User: The target is a metallo-beta-lactamase domain-containing protein.

Target sequence: MEDELVFLGTGGGRHHIRTQHRATGGVLYKFNGIQAHIDPGPGALVRINQYSEDPTKTELFIVTHVHIDHFNDAAAIIEASRLSLHDRHYNYYRKGTLLTTNDVLPFISKYHLNMLENIVPFRSEQVLNYKDIKIVGTKVVHSQVEGFGVRFNLGNYSLAFSSDTAVFNGFSEQFSGVDVLVLHLLRPDSVTCKRHLCTDEVIPYLNMINPSLKALIITHFGSYMDGPRSQKNLVPSQVKKFREQTQIKNIIAAEDGQKIRIKDLL

Starting minibinder: MTVKFADLFSDMEGGLNDKTVELDDTQEAKLRKLLAEIATAKDPEDKEDAARIAKFLLRNAYHEENGIDDDDDDDDDF

Folding the sequences together gives this model.
Amino acid sequence: MEDELVFLGTGGGRHHIRTQHRATGGVLYKFNGIQAHIDPGPGALVRINQYSEDPTKTELFIVTHVHIDHFNDAAAIIEASRLSLHDRHYNYYRKGTLLTTNDVLPFISKYHLNMLENIVPFRSEQVLNYKDIKIVGTKVVHSQVEGFGVRFNLGNYSLAFSSDTAVFNGFSEQFSGVDVLVLHLLRPDSVTCKRHLCTDEVIPYLNMINPSLKALIITHFGSYMDGPRSQKNLVPSQVKKFREQTQIKNIIAAEDGQKIRIKDLL
Amino acid sequence: MTVKFADLFSDMEGGLNDKTVELDDTQEAKLRKLLAEIATAKDPEDKEDAARIAKFLLRNAYHEENGIDDDDDDDDDF
Repeated sequence: MEDELVFLGTGGGRHHIRTQHRATGGVLYKFNGIQAHIDPGPGALVRINQYSEDPTKTELFIVTHVHIDHFNDAAAIIEASRLSLHDRHYNYYRKGTLLTTNDVLPFISKYHLNMLENIVPFRSEQVLNYKDIKIVGTKVVHSQVEGFGVRFNLGNYSLAFSSDTAVFNGFSEQFSGVDVLVLHLLRPDSVTCKRHLCTDEVIPYLNMINPSLKALIITHFGSYMDGPRSQKNLVPSQVKKFREQTQIKNIIAAEDGQKIRIKDLL
Repeated sequence: MTVKFADLFSDMEGGLNDKTVELDDTQEAKLRKLLAEIATAKDPEDKEDAARIAKFLLRNAYHEENGIDDDDDDDDDF
């Protein structure tokens, strides 16, 4: 099985939660025969089924912070990971690992938490060795709640998810040696949003990552980027700015339902 | 810099045509860059995109100055 990203949603913020103009289901990441679901927001399980993915294969659940577009369907995907819909005998053995903050845990029912083998309270700068994969919490500057980005060091490549964050001193250094960065980019150039990124703010920091990223995947687009407020998809115009102002050779704007093989990014 | 929206755009959305905003030096520099992009773009689509972004910059600055909640903002943590 090849390593792969499946975008179950590319929208961010309250407007997309409500309208679903872009979905909010997070990302499936397949690596070394492991399926992880990162930030299962509203509609995640619906999108898994719509894109013909198998929720029973998910063994690692990552919820980076407590905002509803990142956690809302966590219980549903945990339950769905147990058995297929065609097998009405639920697997009552505990299995799977949830990696999340202490802020999130009270919002997942005890019933669903009891389905899991491991619950790992996690934060920035922590390291988890998961089946010989080093998973590292990266720092975010976001809201008043705890949060983290997540970096996967697989030996043959490194891939990171920024999660929701603003830029900060040290942003670039934590991605040293990352090959592929999945970056949450809420706003177009110059349209700032507190505790989030817009294009011009992040470009200098991307250029400070050493060695240069092999691929940048932008996602988590707000309503100014694409949706009823913008009345136009501005994402292509922002991709042009990244191509003009960085040395990154492979820049991808994610789309709902897109599947990307990691070997094509390296 | 004080910007009267009607001096730059005749079609501001959200009832903003008669509004003004005070931009700091960073916001002013960003606006001036976008206005230059509008003026020099050869592709009509690039010109239109730059104009949309400039209007969003102004609306965003106005919302910040006046404490208006933006529904892209997810700061309300409870």

Model: All structures and binding effects here are computed estimates, which only experiments could confirm.

User: What does D46E/D71R do to the starting design?

Model: It is predicted to weaken binding, so the starting design stays as the template. In the binder's helix 2, E46 keeps the salt bridge D46 makes with target K240. In its acidic tail, D71 packs against target R14 and H15 and pairs with R18 and R229, whereas R71 finds no stable contact. Putting a positive charge among those arginines is the likelier cause, though the substitutions are not tested separately.

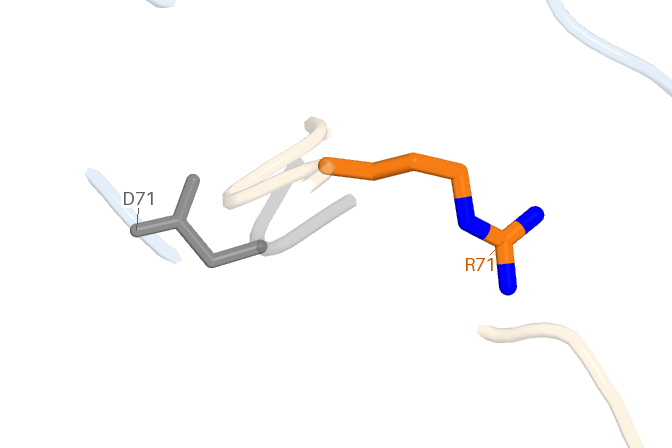
D71R, with the old side chain in gray and the new in orange; target residues, blue in these close-ups, are too distant to appear here. In every panel, a dashed line is a polar contact in that particular model; the text goes by what most predictions agree on, which may be fewer bonds.

User: What about F56V/D69W?

Model: Predicted affinity falls sharply, and the variant cannot be placed reliably on the target. In the template, F56 of helix 2 rests against target V191, Y224, S230 and L234, while the binder's D69 only grazes target R14. Valine may be too short for that largely hydrophobic patch, or tryptophan may disrupt the tail.

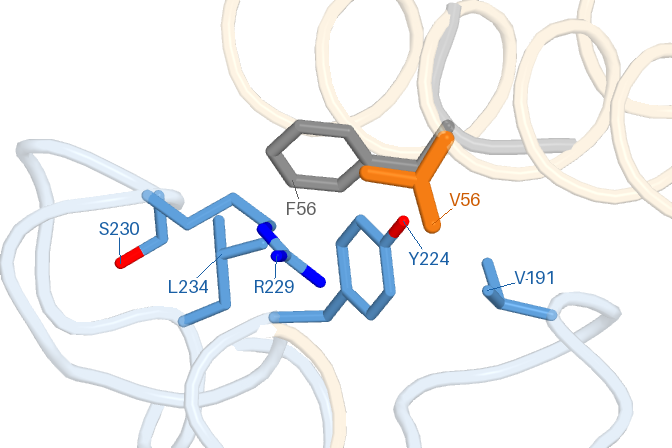
F56V beside target V191, Y224, R229, S230 and L234.

User: How does T26D, in helix 1, fare?

Model: It is a better predicted binder and becomes the template. Neither threonine nor aspartate holds a steady contact with the target here, and the tail even loses D71's packing on target R14 and D77's hydrogen bond to the Q144 backbone. The contacts do not explain the gain.

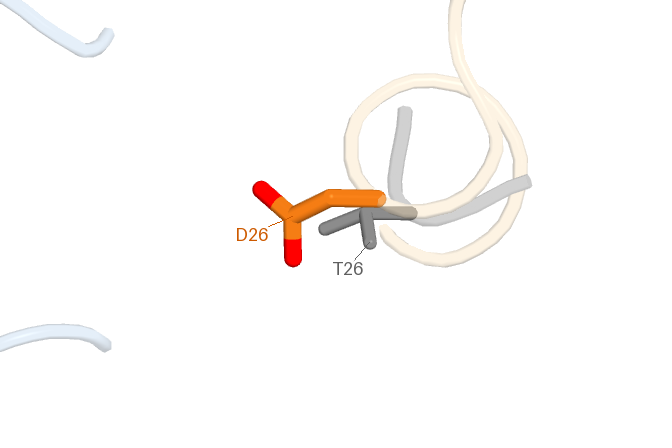
T26D, with no target residue near enough to show.

User: What happens with D70S?

Model: The predicted effect is strongly negative, so the template is unchanged. The tail's D70 forms salt bridges with target R187 and R229, and both packs against and hydrogen-bonds to Y224. Serine merely brushes Y224. The neighbors loosen too: binder D69, D71 and D72 lose links to target R14, R18 and S223, respectively. This suggests that the carboxylate at 70 anchors a whole stretch of the tail.

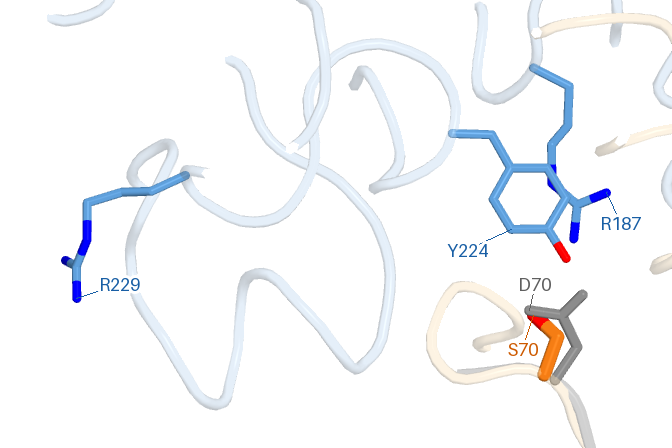
D70S with target R187, Y224 and R229.

User: And K30Y/E45W?

Model: This is a much poorer predicted binder, with no trustworthy pose, and it is dropped. In the template, K30 of helix 1 lies against target S190 and pairs with D200, while E45 of helix 2 pairs with target K232. Aromatic rings can replace neither salt bridge, a plausible reason for the loss, but either substitution could be responsible.

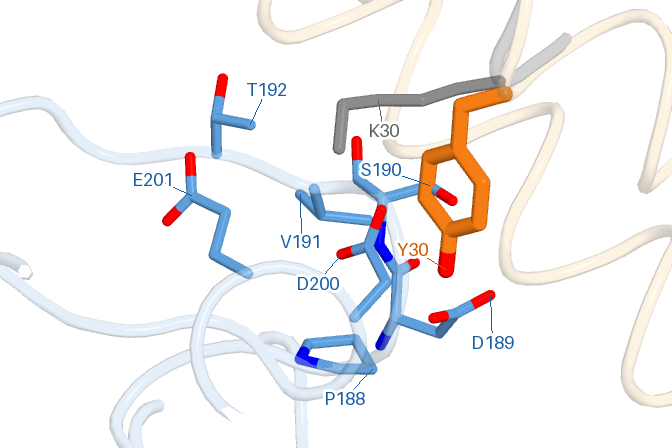
K30Y near target D189, S190, D200 and E201.

User: What does D76K do?

Model: Predicted affinity is essentially unchanged, and the template keeps D76. That aspartate touches target S143 and forms a salt bridge with R195, whereas lysine lies against R14 instead. Since even a charge reversal is tolerated, this part of the tail probably contributes little.

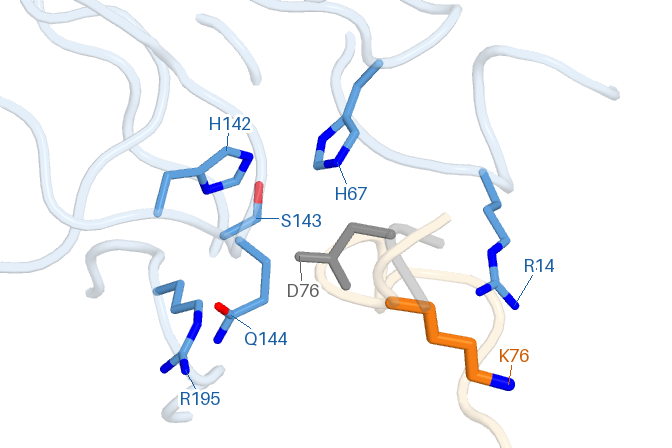
D76K among target R14, H67, S143, Q144 and R195.

User: How about K33R/F56L?

Model: Predicted affinity rises, and both substitutions enter the template. K33 in helix 1 has no lasting target contact, but R33 forms salt bridges with target D189 and D200 and a hydrogen bond with S190. Arginine's broad guanidinium group is well suited to engaging several partners at once. L56 keeps the packing on target V191 and Y224 while giving up F56's contacts with R229, S230 and L234. The new arginine contacts may drive the gain, but this trial cannot divide the credit.

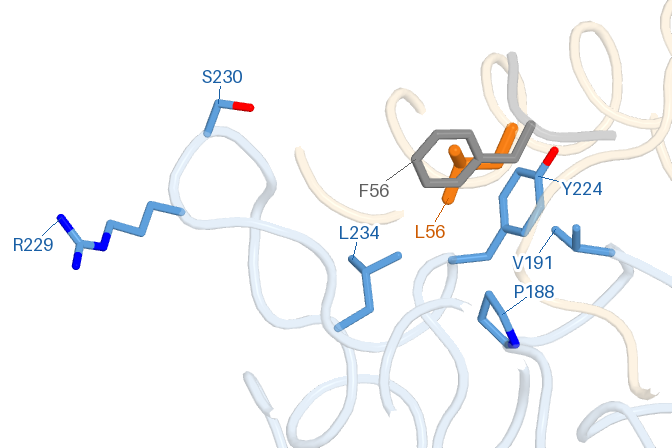
F56L beside target V191, Y224, R229, S230 and L234.

User: What comes of D72K/F78Y?

Model: The pair is predicted to weaken binding and is not kept. The binder's D72 nestles against target R187, G222, S223 and Y224, with a salt bridge to R187 and hydrogen bonds to S223. K72 trades all this for packing on R14, and binder D70 also loses its salt bridge to R187. At the tail's tip, F78 only skims target H67, while Y78 packs on the target's R14, I17, H67, I68 and D69. That added surface apparently cannot make up for the lost polar network.

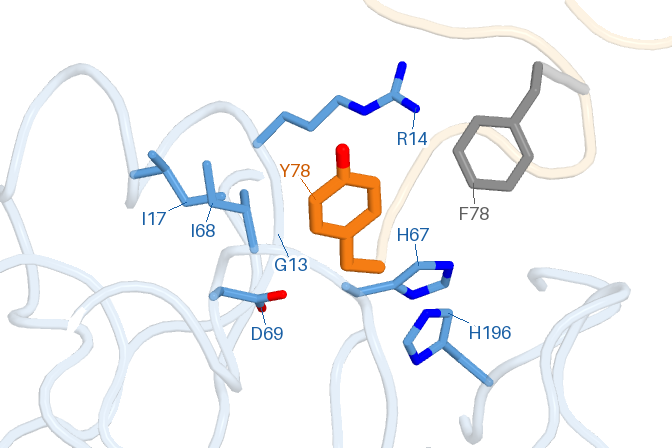
F78Y with target R14, I17, H67, I68 and D69.

User: And L56T/D72I?

Model: Predicted affinity decreases greatly, no dependable pose emerges, and the template stands. Threonine puts a small, polar side chain where L56 covers target V191 and Y224, and it favors a helix less than leucine does. Isoleucine cannot reproduce D72's salt bridge with target R187 or its side-chain hydrogen bonding to S223. Either change could be costly.

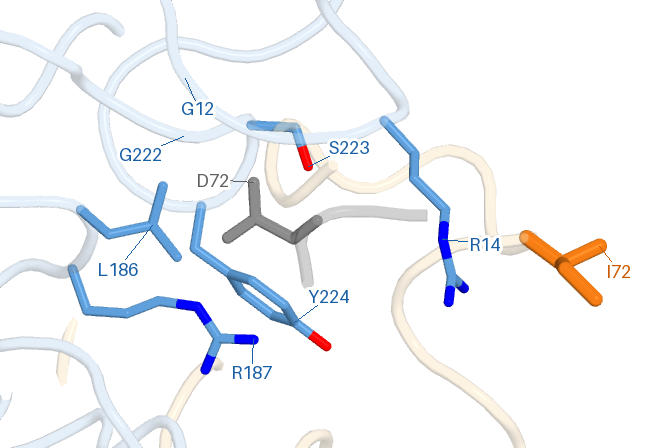
D72I beside target R187, G222, S223 and Y224.

User: What is the effect of E13D/E48A?

Model: It is predicted to be neutral, so neither is adopted. Binder position 13, in a loop, barely reaches target Q231 with either acid. A48 in helix 2 loses E48's salt bridge with target K232. That bridge may be dispensable because binder E45 and D49 can pair with the same lysine.

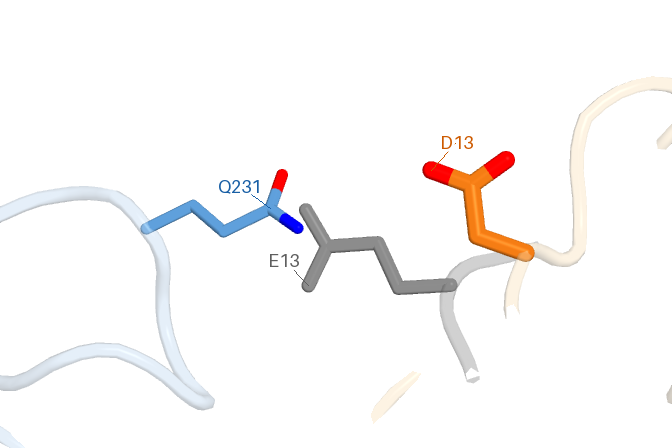
E13D next to target Q231.

User: How does K30I/D75Y turn out?

Model: It is a far poorer predicted binder and is set aside. I30 still packs on target S190 but lacks K30's salt bridge with D200, and binder R33 loses its own bridge to D200 as well. In the tail, Y75 packs on target R14 and H67, which D75 scarcely touches, and binder D71 gains a bridge to R229. Losing the hold on D200 may outweigh those additions. That would fit the earlier K30Y variant, though neither trial changes position 30 alone.

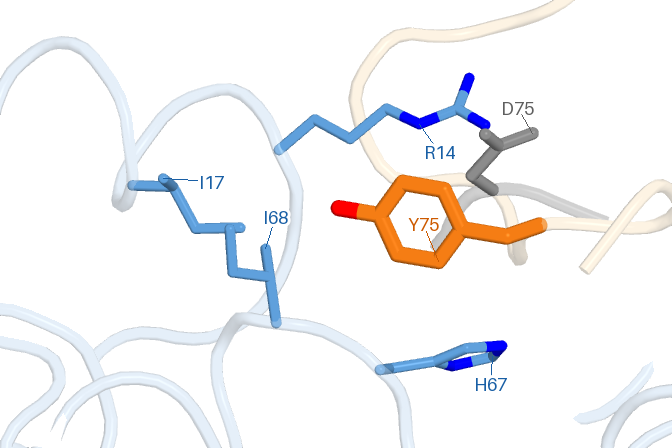
D75Y with target R14, I17, H67 and I68.

User: What about E13P/R59E?

Model: This pair is predicted to strengthen binding, and the variant becomes the template. R59 in helix 2 makes only glancing contact with target Y224, and in the starting design it sits close to the like-charged R229. E59 forms a salt bridge with that arginine. Binder H63 and D76 also gain hydrogen bonds to target Y224 and H67, respectively, while E48 loses its bridge to K232. P13 gives up a faint contact with target Q231. The new charge pairing is the more evident explanation, though proline could help by stiffening its loop.

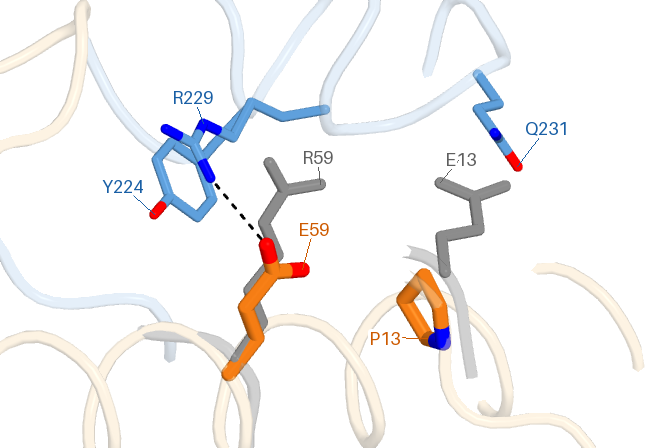
R59E and E13P with target Y224, R229 and Q231.

User: What does A36K/H63R do?

Model: Predicted affinity holds about level, and the template is retained. Position 36 in helix 1 has no steady target contact with either side chain. In helix 2, R63 loses H63's hydrogen bond to target Y224 and sits near the like-charged R229. These changes look unfavorable, so the contacts do not account well for the level result.

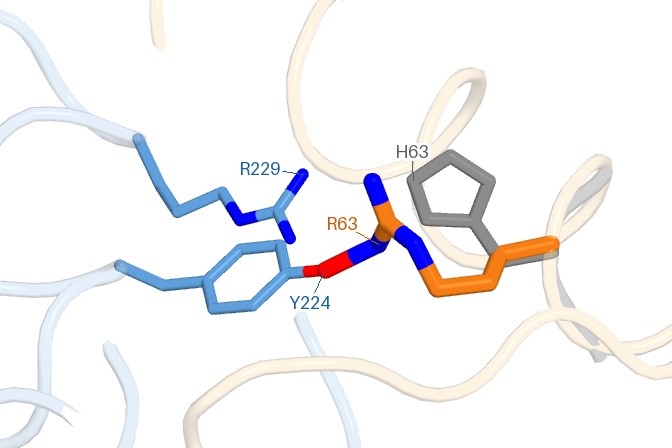
H63R beside target Y224 and R229.

User: And T2I?

Model: The predicted effect is negligible, and T2 stays. This position in the binder's first strand makes no consistent target contact as threonine or isoleucine, which fits the lack of change.

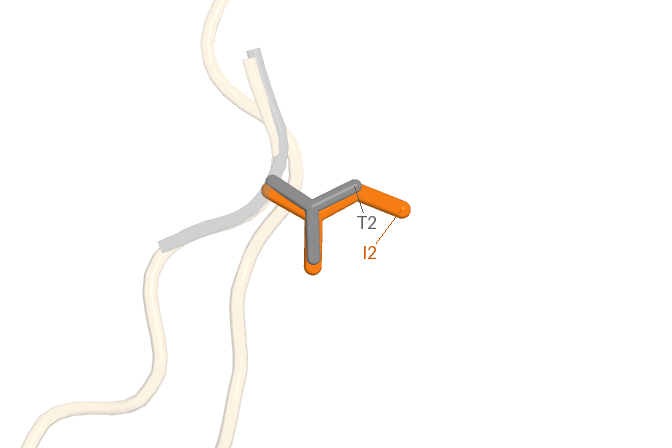
T2I, with no target residue close enough to draw.

User: Which design is best overall?

Model: The template carrying E13P/T26D/K33R/F56L/R59E is a far better predicted binder than the start, and its interface is modelled with confidence.

Its sequence is: MTVKFADLFSDMPGGLNDKTVELDDDQEAKLRRLLAEIATAKDPEDKEDAARIAKLLLENAYHEENGIDDDDDDDDDF

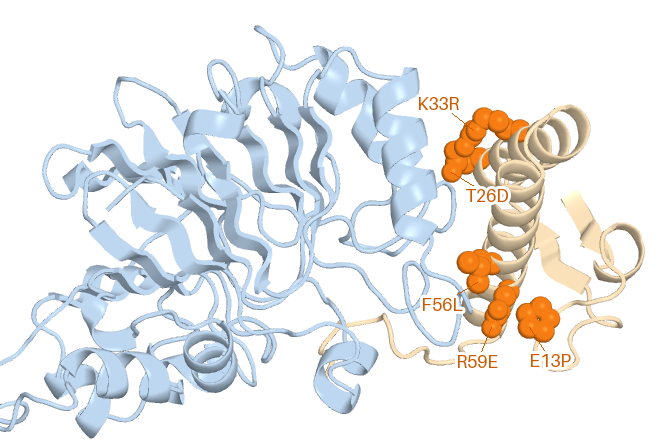
The final complex, with the target in pale blue, the binder in pale orange and the substituted side chains as orange spheres.

User: What does this target want from a binder?

Model: The predictions favor matching charges patch by patch. The target's arginine-rich region around R14, R18, R187 and R229 suits acidic binder residues. The clearest evidence is for D70, with support from paired substitutions for D71, D72 and E59. The acidic patch at target D189 and D200 suits the opposite charge, supplied by binder K30 and R33. Target V191 and Y224 appear to want a sizable hydrophobic side chain at binder position 56, such as leucine or phenylalanine. Binder E45, D46 and D49 complete the charge pairing at target K232 and K240, and D26 is favored for reasons the contacts leave open.

The predictions argue against removing the acids at binder positions 70 to 72, putting an uncharged residue at 30, or using valine or threonine at 56, though only D70S is tested alone. Positions 2, 36, 48, 63 and 76 tolerate the substitutions tried, while extra aromatic packing from 75 or 78 does not appear to compensate for lost salt bridges.